# Substitutions in a minibinder against molybdopterin synthase

Target, the molybdopterin synthase catalytic subunit from Gammaproteobacteria: MHETRIVVGPAPFSVGEEYSWLAARDEDGAVVTFTGKVRNHNLGDSVKALTLEHYPGMTEKALAEIVAKARSRWPLGRVTVIHRVGELWPGDEIVFVGVTSAHRSSAFDAGQFIMDYLKTRAPFWKREATPEGDRWVEARDSDQQLAKRW

Starting binder, 69 residues: SKEEILEKFILLLKYFKNNPDADDKELYLAYMRLFDYSEIDERFEKLRDEFLEVINEYMAKKGLRRIRY

Predicted complex (target, then binder):
Amino acid sequence: MHETRIVVGPAPFSVGEEYSWLAARDEDGAVVTFTGKVRNHNLGDSVKALTLEHYPGMTEKALAEIVAKARSRWPLGRVTVIHRVGELWPGDEIVFVGVTSAHRSSAFDAGQFIMDYLKTRAPFWKREATPEGDRWVEARDSDQQLAKRW
Amino acid sequence: SKEEILEKFILLLKYFKNNPDADDKELYLAYMRLFDYSEIDERFEKLRDEFLEVINEYMAKKGLRRIRY
């Protein structure tokens, strides 16, 4: 039985509830989850909210395709991908990826594959800091290299 | 035909690349339609990636950048 949950929206999610759904299959011996959180990288500056933009429908299709590619490569049970949009504050949970499989290696590899491709193919945008503006978040330049290793 | 559809999207991609003031809603819709064709031929998937890069450029003009984790 193969079930996939993909949710893109502003609502917060419960990691515990999502884990419980993922872990409910007795056929799956491995559950791998990843939760990304909004980081506070400011150099002593005040904490600021950010607003994530997306085109409705676009992101969901991109995520569904990424999950389909993962399922073509590994034997997976349940898969959950949740990504928040809208106003977020440092410390907020922004992304959740959960994967189950009969096999530990498949669950780990698929989870990492999904997250790596999410970074490049499931576009979410934020307002760029002005020349004088925010230095809120700086991602490492390695994200594209991580996706390419697959 | 598949080749005629592919050619239409190639020309549309060139149009958006050369016309940065074009309607970004039309760019978005073209990108979304390419999902309908991706299972038919991988060339449509590659075009979709190129359309995404143009979308990123249009968003950059609005002050919006791809997030990084």

The binder's second helix lies against target Tyr55, Met58, Lys61 and Ala62. Its third helix runs from a charged patch (target Glu65, Lys69 and Arg121) to target Trp125. A short strand and tail then pair with the target backbone at Phe124 and Lys126, ending near target His83.

The structures here are computed, not measured, so every effect on binding is a prediction. Each candidate is made from the running best, initially the starting binder, and compared with it.

## Arg66 to Pro

Arg66, in the binder's strand, lies against target Trp125 and hydrogen-bonds to the backbone of target Lys119 and Thr120. What proline does, in the prediction, is greatly reduce binding. The variant has no reliable placement on the target. Proline cannot make arginine's hydrogen bonds, and its ring may also distort the strand.

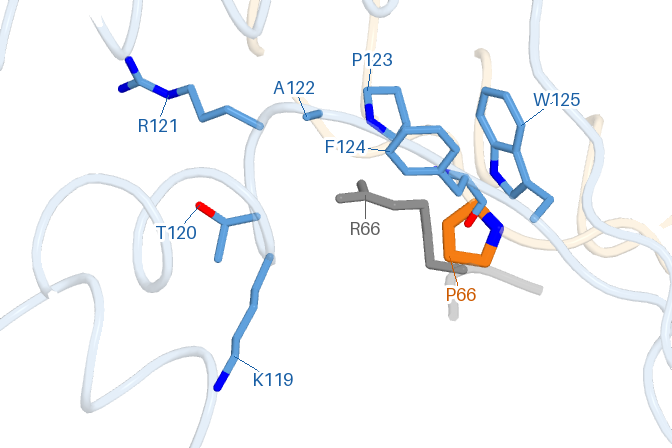
Arg66 to Pro, overlaid on the earlier pose near target Thr120 and Trp125, with the old side chain gray, the new one orange and target residues blue. The close-ups each come from a single predicted structure, whose polar contacts are dashed; the discussion ignores those that don't recur across predictions.

## Leu64 to Glu and Arg65 to Lys

Two changes are made to the binder's strand, where Leu64 touches target Glu53 and Arg127, while Arg65 pairs with the backbone of target Lys126 and forms a salt bridge with target Glu128. The predicted outcome for binding is a steep decline. No dependable complex emerges. The new glutamate may repel target Glu53, but neither substitution is tested alone.

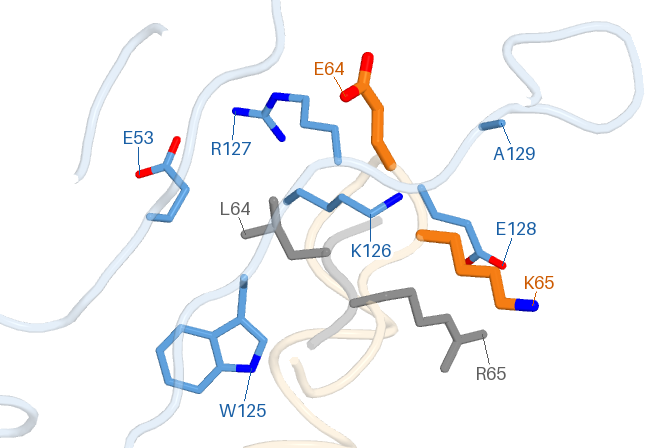
Leu64 to Glu and Arg65 to Lys, overlaid on the earlier pose near target Glu53, Arg127 and Glu128.

## Tyr31 to Phe and Tyr69 to Gln

Binder Tyr31, in the second helix, touches target Met58. The binder's terminal Tyr69 hydrogen-bonds to target His83 and contacts target Val95, Met115, Leu118 and Lys119. The variant, modelled with the target, is seemingly a much weaker binder. Its position is too uncertain for contacts to show which substitution is responsible.

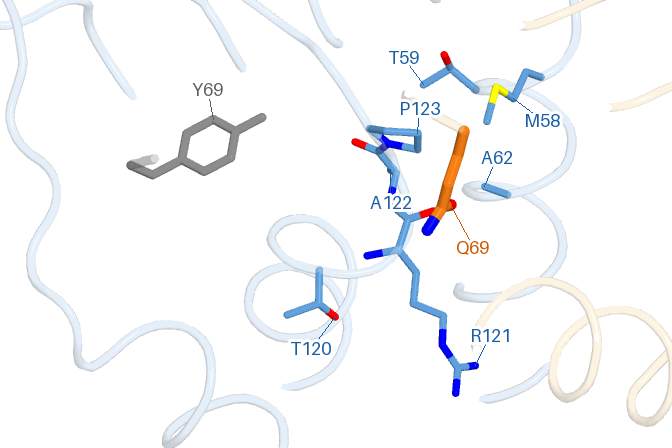
Tyr69 to Gln, overlaid on the earlier pose, with target Met58, Ala62 and Thr120 to Pro123.

## Phe35 to Leu and Ser38 to Gly

Binder Phe35, in the second helix, rests on target Lys61 and Ala62, and Ser38 in the following loop grazes target Glu65. Carrying leucine and glycine here, the binder is greatly improved in predicted binding.

Leu35 keeps both contacts and adds target Glu65, while Gly38 makes no lasting contact. Two like-charge pairings disappear: binder Glu45 with target Glu65, and binder Arg48 with target Arg121. A smaller side chain and a more flexible loop may together let the helices settle better against the charged patch. Both substitutions are carried forward.

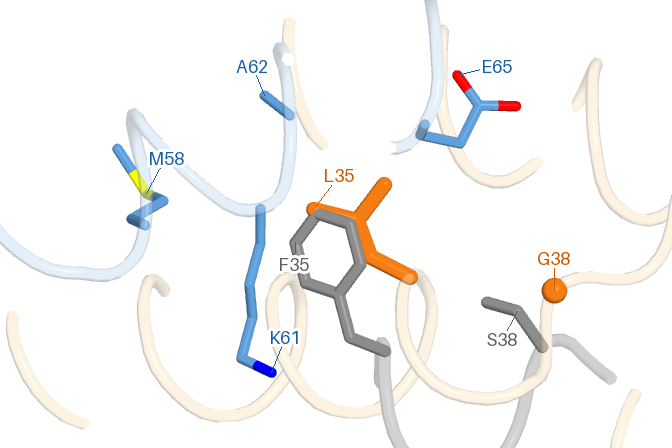
Phe35 to Leu and Ser38 to Gly, with target Met58, Lys61, Ala62 and Glu65.

## Leu52 to Gln

Leu52, in the binder's third helix, lies against target Arg121. With glutamine, the predicted affinity is much lower than that of the running best. Gln52 only brushes target Thr120 and Arg121. Leucine probably covers the hydrocarbon part of the arginine side chain, a job that suits a polar amide poorly.

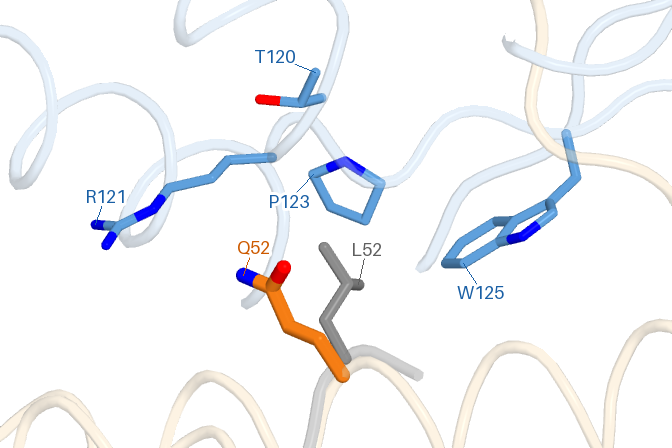
Leu52 to Gln, with target Thr120, Arg121, Pro123 and Trp125.

## Arg48 to Ser and Arg66 to Ala

Binder Arg48, in the third helix, forms a salt bridge with target Glu65. Binder Arg66 now hydrogen-bonds to the target backbone at Lys119, Thr120 and Ala122. The double change is predicted to hurt binding badly. Ser48 has no stable partner, and Ala66 merely skims target Phe124, Trp125 and Val137. Both side chains seem too short to replace arginine, though their shares of the loss are unknown.

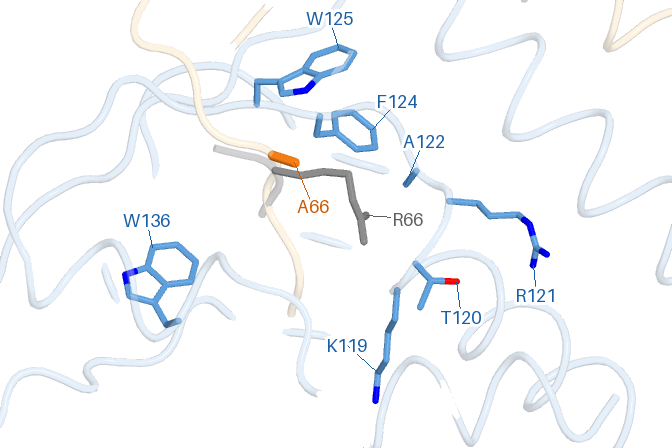
Arg66 to Ala, with target Lys119, Thr120, Ala122 and Trp125.

## Arg48 to Ser and Arg66 to Pro

The same binder arginines, which reach target Glu65 and the backbone around target Thr120, become serine and proline. The computed effect is to reduce binding sharply. No trustworthy pose results. Since alanine also fares poorly alongside Ser48, proline's rigidity need not be the whole explanation.

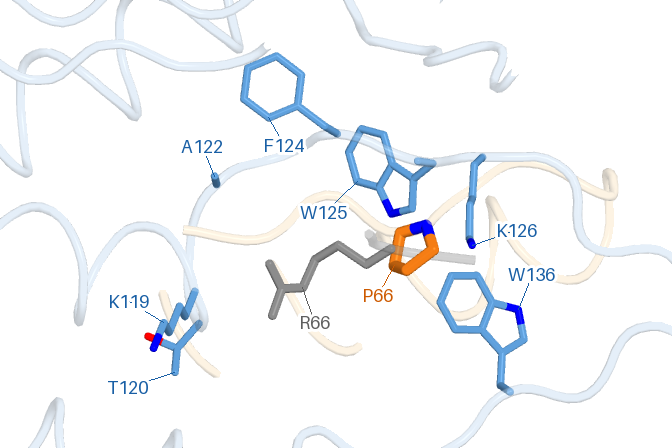
Arg66 to Pro, overlaid on the earlier pose near target Thr120, Phe124 and Trp125.

## Tyr28 to His and Arg68 to Phe

The binder changes at Tyr28, which touches target Tyr55 and Met58 from the second helix, and at Arg68, which sits in the tail beside the like-charged target Arg140. The expected outcome for binding is a decline.

His28 keeps both neighbours, and Phe68 meets target Val137, Glu138 and Ala139. Binder Arg66, however, loses its bond to target Lys119 and its packing against target Thr120. These losses may outweigh any relief of charge repulsion.

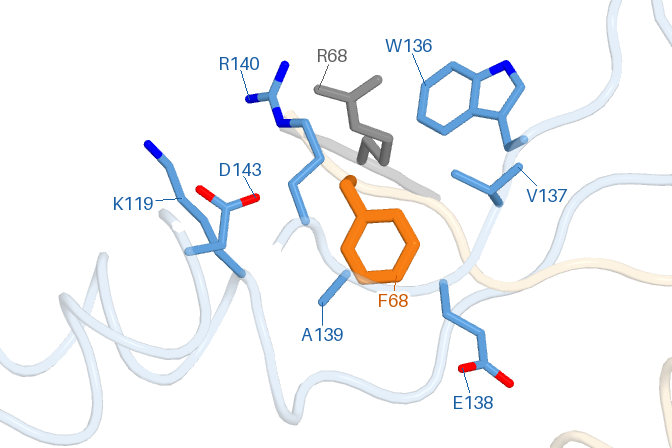
Arg68 to Phe, with target Val137, Glu138, Ala139 and Arg140.

## Ile67 to Phe and Tyr69 to Gln

In the binder's tail, Ile67 touches target Leu52 and Phe124 through Lys126. Tyr69 hydrogen-bonds to target His83 and contacts target Val95, Leu118, Lys119 and Ala122. Modelled in the complex, the variant appears to be a stronger binder.

Phe67 retains the backbone bond to target Phe124 and newly reaches target Leu50 and Ile94, suggesting that the ring fills this hydrophobic patch better. Gln69 covers less surface but keeps the bond to target His83. Glutamine is thus tolerated here, despite its result alongside Tyr31 to Phe. Both substitutions join the running best.

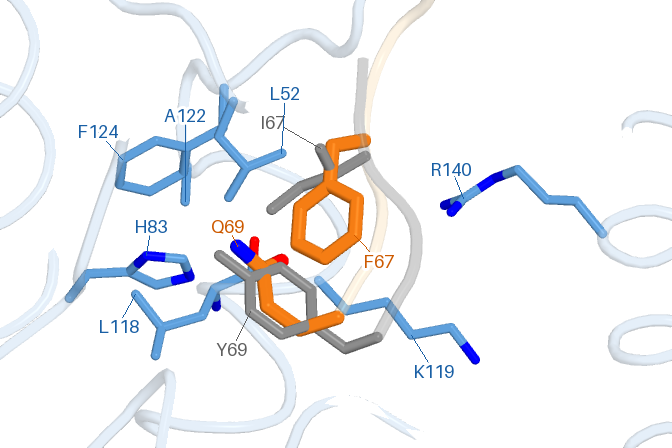
Ile67 to Phe and Tyr69 to Gln, with target Leu52, His83, Leu118 and Phe124.

## Tyr28 to Val and Arg66 to Pro

Binder Tyr28 rests on target Tyr55 and Met58, while binder Arg66 bonds to the target backbone at Thr120 and Ala122. Carrying valine and proline, the binder is severely impaired in predicted binding. It finds no convincing placement. Proline could account for this, leaving valine's effect unknown.

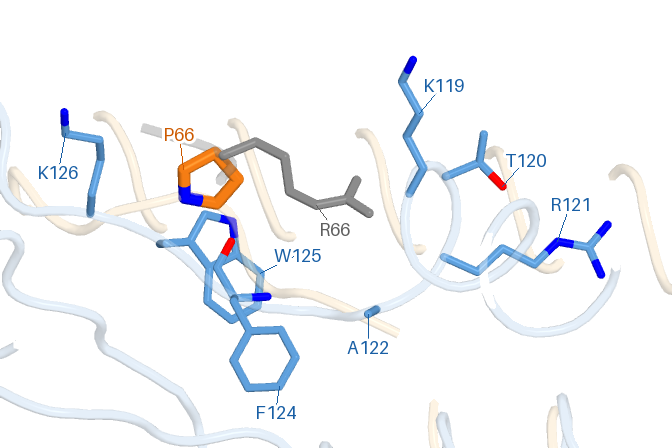
Arg66 to Pro, overlaid on the earlier pose near target Thr120, Ala122 and Trp125.

## Lys17 to Arg and Arg66 to Pro

Lys17, in the binder's first helix, has no regular target partner, whereas binder Arg66 engages target Thr120, Ala122 and Trp125. The variant's computed affinity is far lower than that of the running best. The binder adopts a different pose, with Arg17 still unengaged and Pro66 just grazing target Trp125. Proline is the likelier cause.

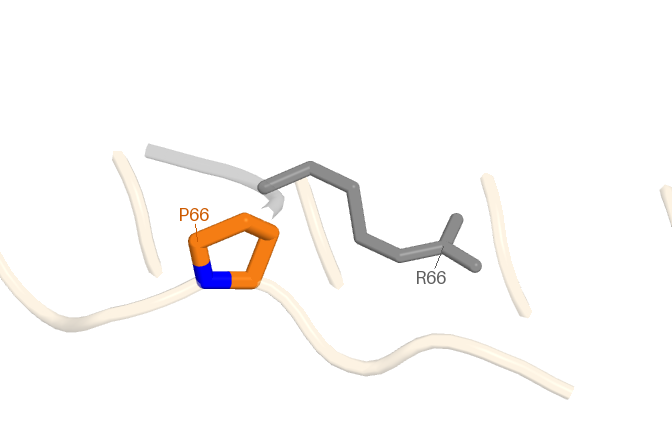
Arg66 to Pro, with the earlier binder overlaid on the new pose and no target residue near enough to draw.

## Met32 to Ala and Glu45 to Leu

Binder Met32, in the second helix, contacts target Met58 and Lys61. Binder Glu45, in the third, forms salt bridges with target Lys69 and Arg121. Changing both is expected to hurt binding greatly. Ala32 scarcely reaches target Lys61, and Leu45 only brushes target Glu65 and Lys69. Lost packing and lost charge pairing may both contribute.

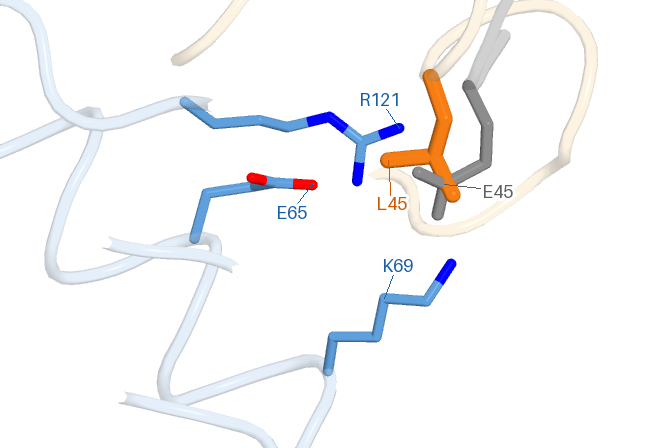
Glu45 to Leu, with target Glu65, Lys69 and Arg121.

## Asn56 to Asp

Asn56, in the binder's third helix, hydrogen-bonds to target Trp125. What aspartate does is boost predicted binding. The bond remains, and binder Phe67 gains a contact with target His83. A carboxylate may accept the tryptophan's ring NH more strongly than an amide does. Asp56 is carried forward.

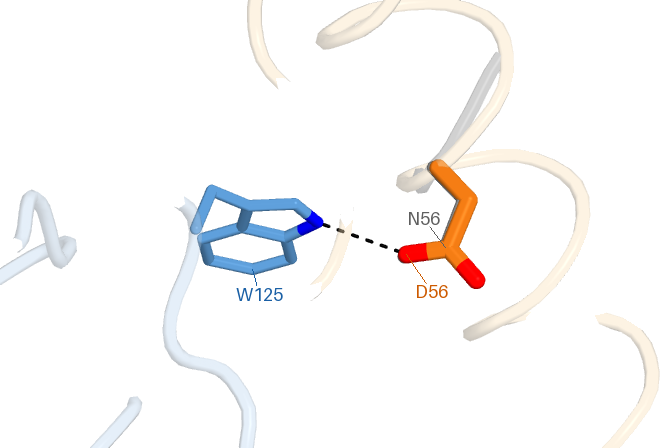
Asn56 to Asp, with target Trp125.

## Arg66 to Pro and Phe67 to Tyr

Two binder neighbours change: Arg66, bonded to the backbone of target Thr120, and Phe67, seated among target Leu50, Leu52, His83, Ile94 and Phe124. The modelled outcome is a decline in binding. Pro66 rests on target Trp125 without the hydrogen bond, while Tyr67 keeps most of the ring's contacts. The missing bond may matter, as may lost links from binder Glu39, Glu45 and Gln69 to target Lys69, Arg121 and His83, respectively.

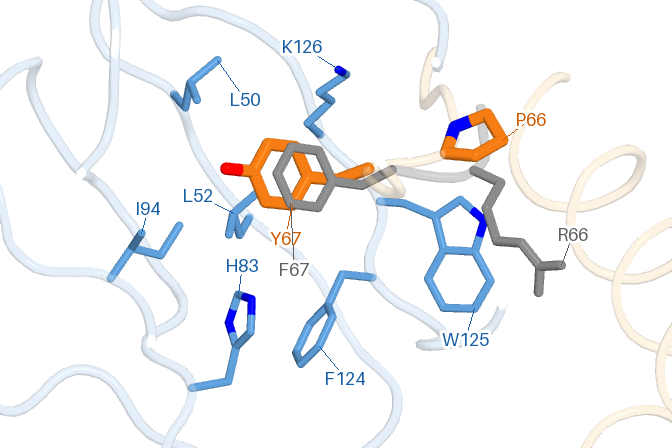
Arg66 to Pro and Phe67 to Tyr, with target Leu50, Leu52, Ile94, Phe124 and Trp125.

## Arg66 to Pro, with Phe67 retained

Only binder Arg66 changes, at its contact with target Thr120 and Trp125. The modelled variant is seemingly a weaker binder. Pro66 still touches target Trp125, but the same polar links vanish as in the preceding candidate. Proline therefore appears sufficient to explain that decline without the tyrosine.

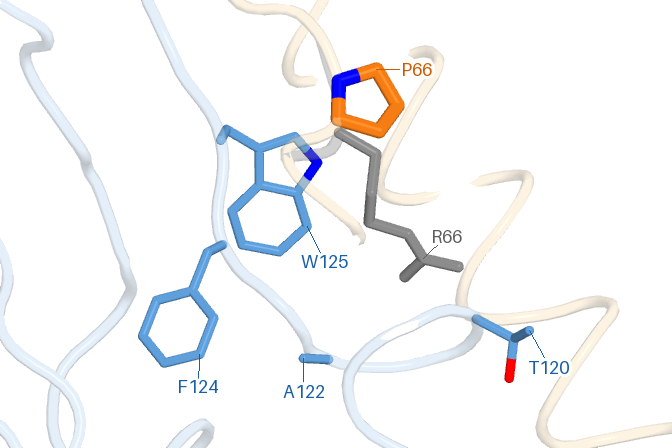
Arg66 to Pro, with target Thr120, Ala122, Phe124 and Trp125.

## Asp36 to Ala and Asp49 to Ser

Asp36 and Asp49, in the binder's second and third helices, form salt bridges with target Lys61 and Arg121, respectively. Carrying alanine and serine, the binder is heavily impaired in computed binding. Ala36 only skims target Glu65, and Ser49 has no lasting contact. The bridge from binder Glu39 to target Lys69 also goes. These basic target residues probably need acidic partners, although the two substitutions cannot be separated.

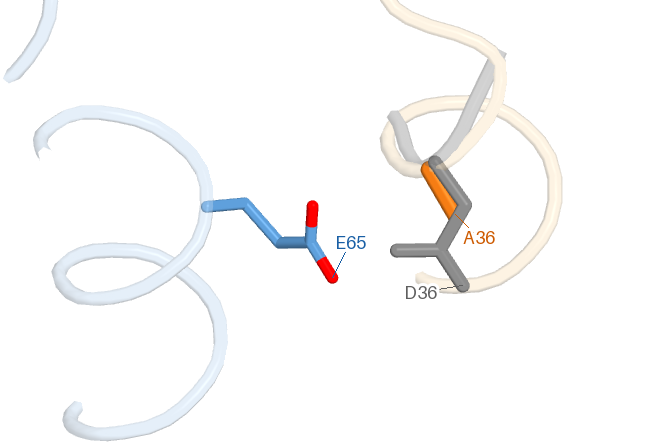
Asp36 to Ala near target Glu65, with the earlier binder overlaid on the new pose.

## Arg65 to Ile

In the binder's strand, Arg65 pairs with the backbone of target Lys126 and forms a salt bridge with target Glu128. With isoleucine, predicted affinity is about the same as that of the running best. Ile65 keeps the backbone bond and touches both residues, so the salt bridge seems dispensable or offset by packing. The substitution is not carried forward.

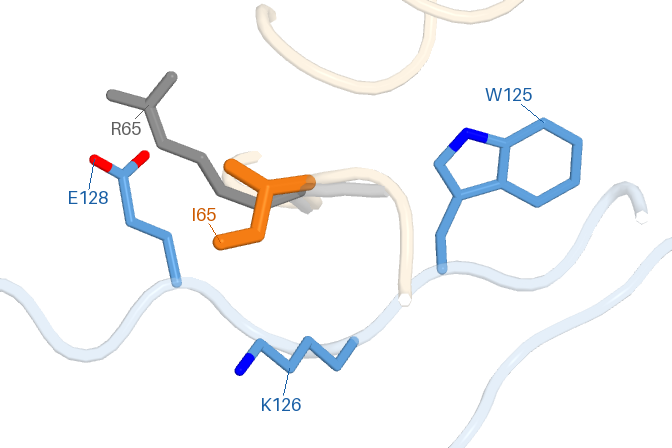
Arg65 to Ile, with target Trp125, Lys126 and Glu128.

## The resulting design and what the target wants

The overall best design: SKEEILEKFILLLKYFKNNPDADDKELYLAYMRLLDYGEIDERFEKLRDEFLEVIDEYMAKKGLRRFRQ

It carries Phe35 to Leu, Ser38 to Gly, Asn56 to Asp, Ile67 to Phe and Tyr69 to Gln. It is predicted to bind far better than the starting binder, and its interface is modelled with confidence.

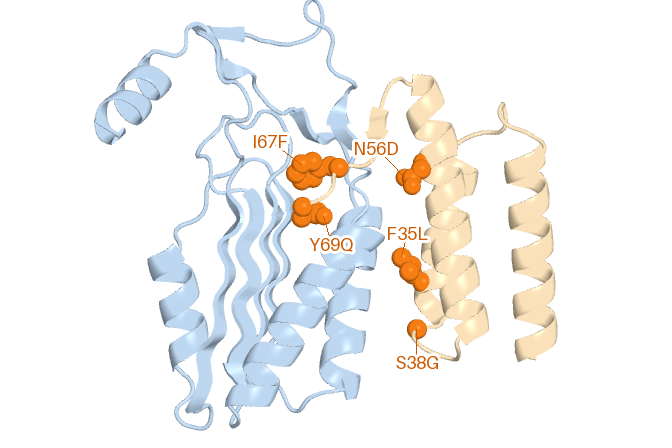
The whole final complex, with the target pale blue, the binder pale orange and side chains that differ from the start as orange spheres.

Along the binder's helices, the predictions favor acidic residues at 36, 45 and 49, facing target Lys61, Lys69 and Arg121, and aspartate at 56 for target Trp125. They also favor nonpolar packing from binder Met32, Leu35 and Leu52, with Gly38 in the loop. Of these positions, only 52 and 56 are tested singly.

In the binder's strand and tail, they favor intact backbone pairing, arginine at 66 to reach the target backbone, and phenylalanine at 67 for the hydrophobic patch, together with glutamine at 69 bonding to target His83. Binder position 65 accepts either arginine or isoleucine. The changes to avoid are proline at 66, a polar residue such as glutamine at 52, and combinations that strip away the acids facing the target's positive charges.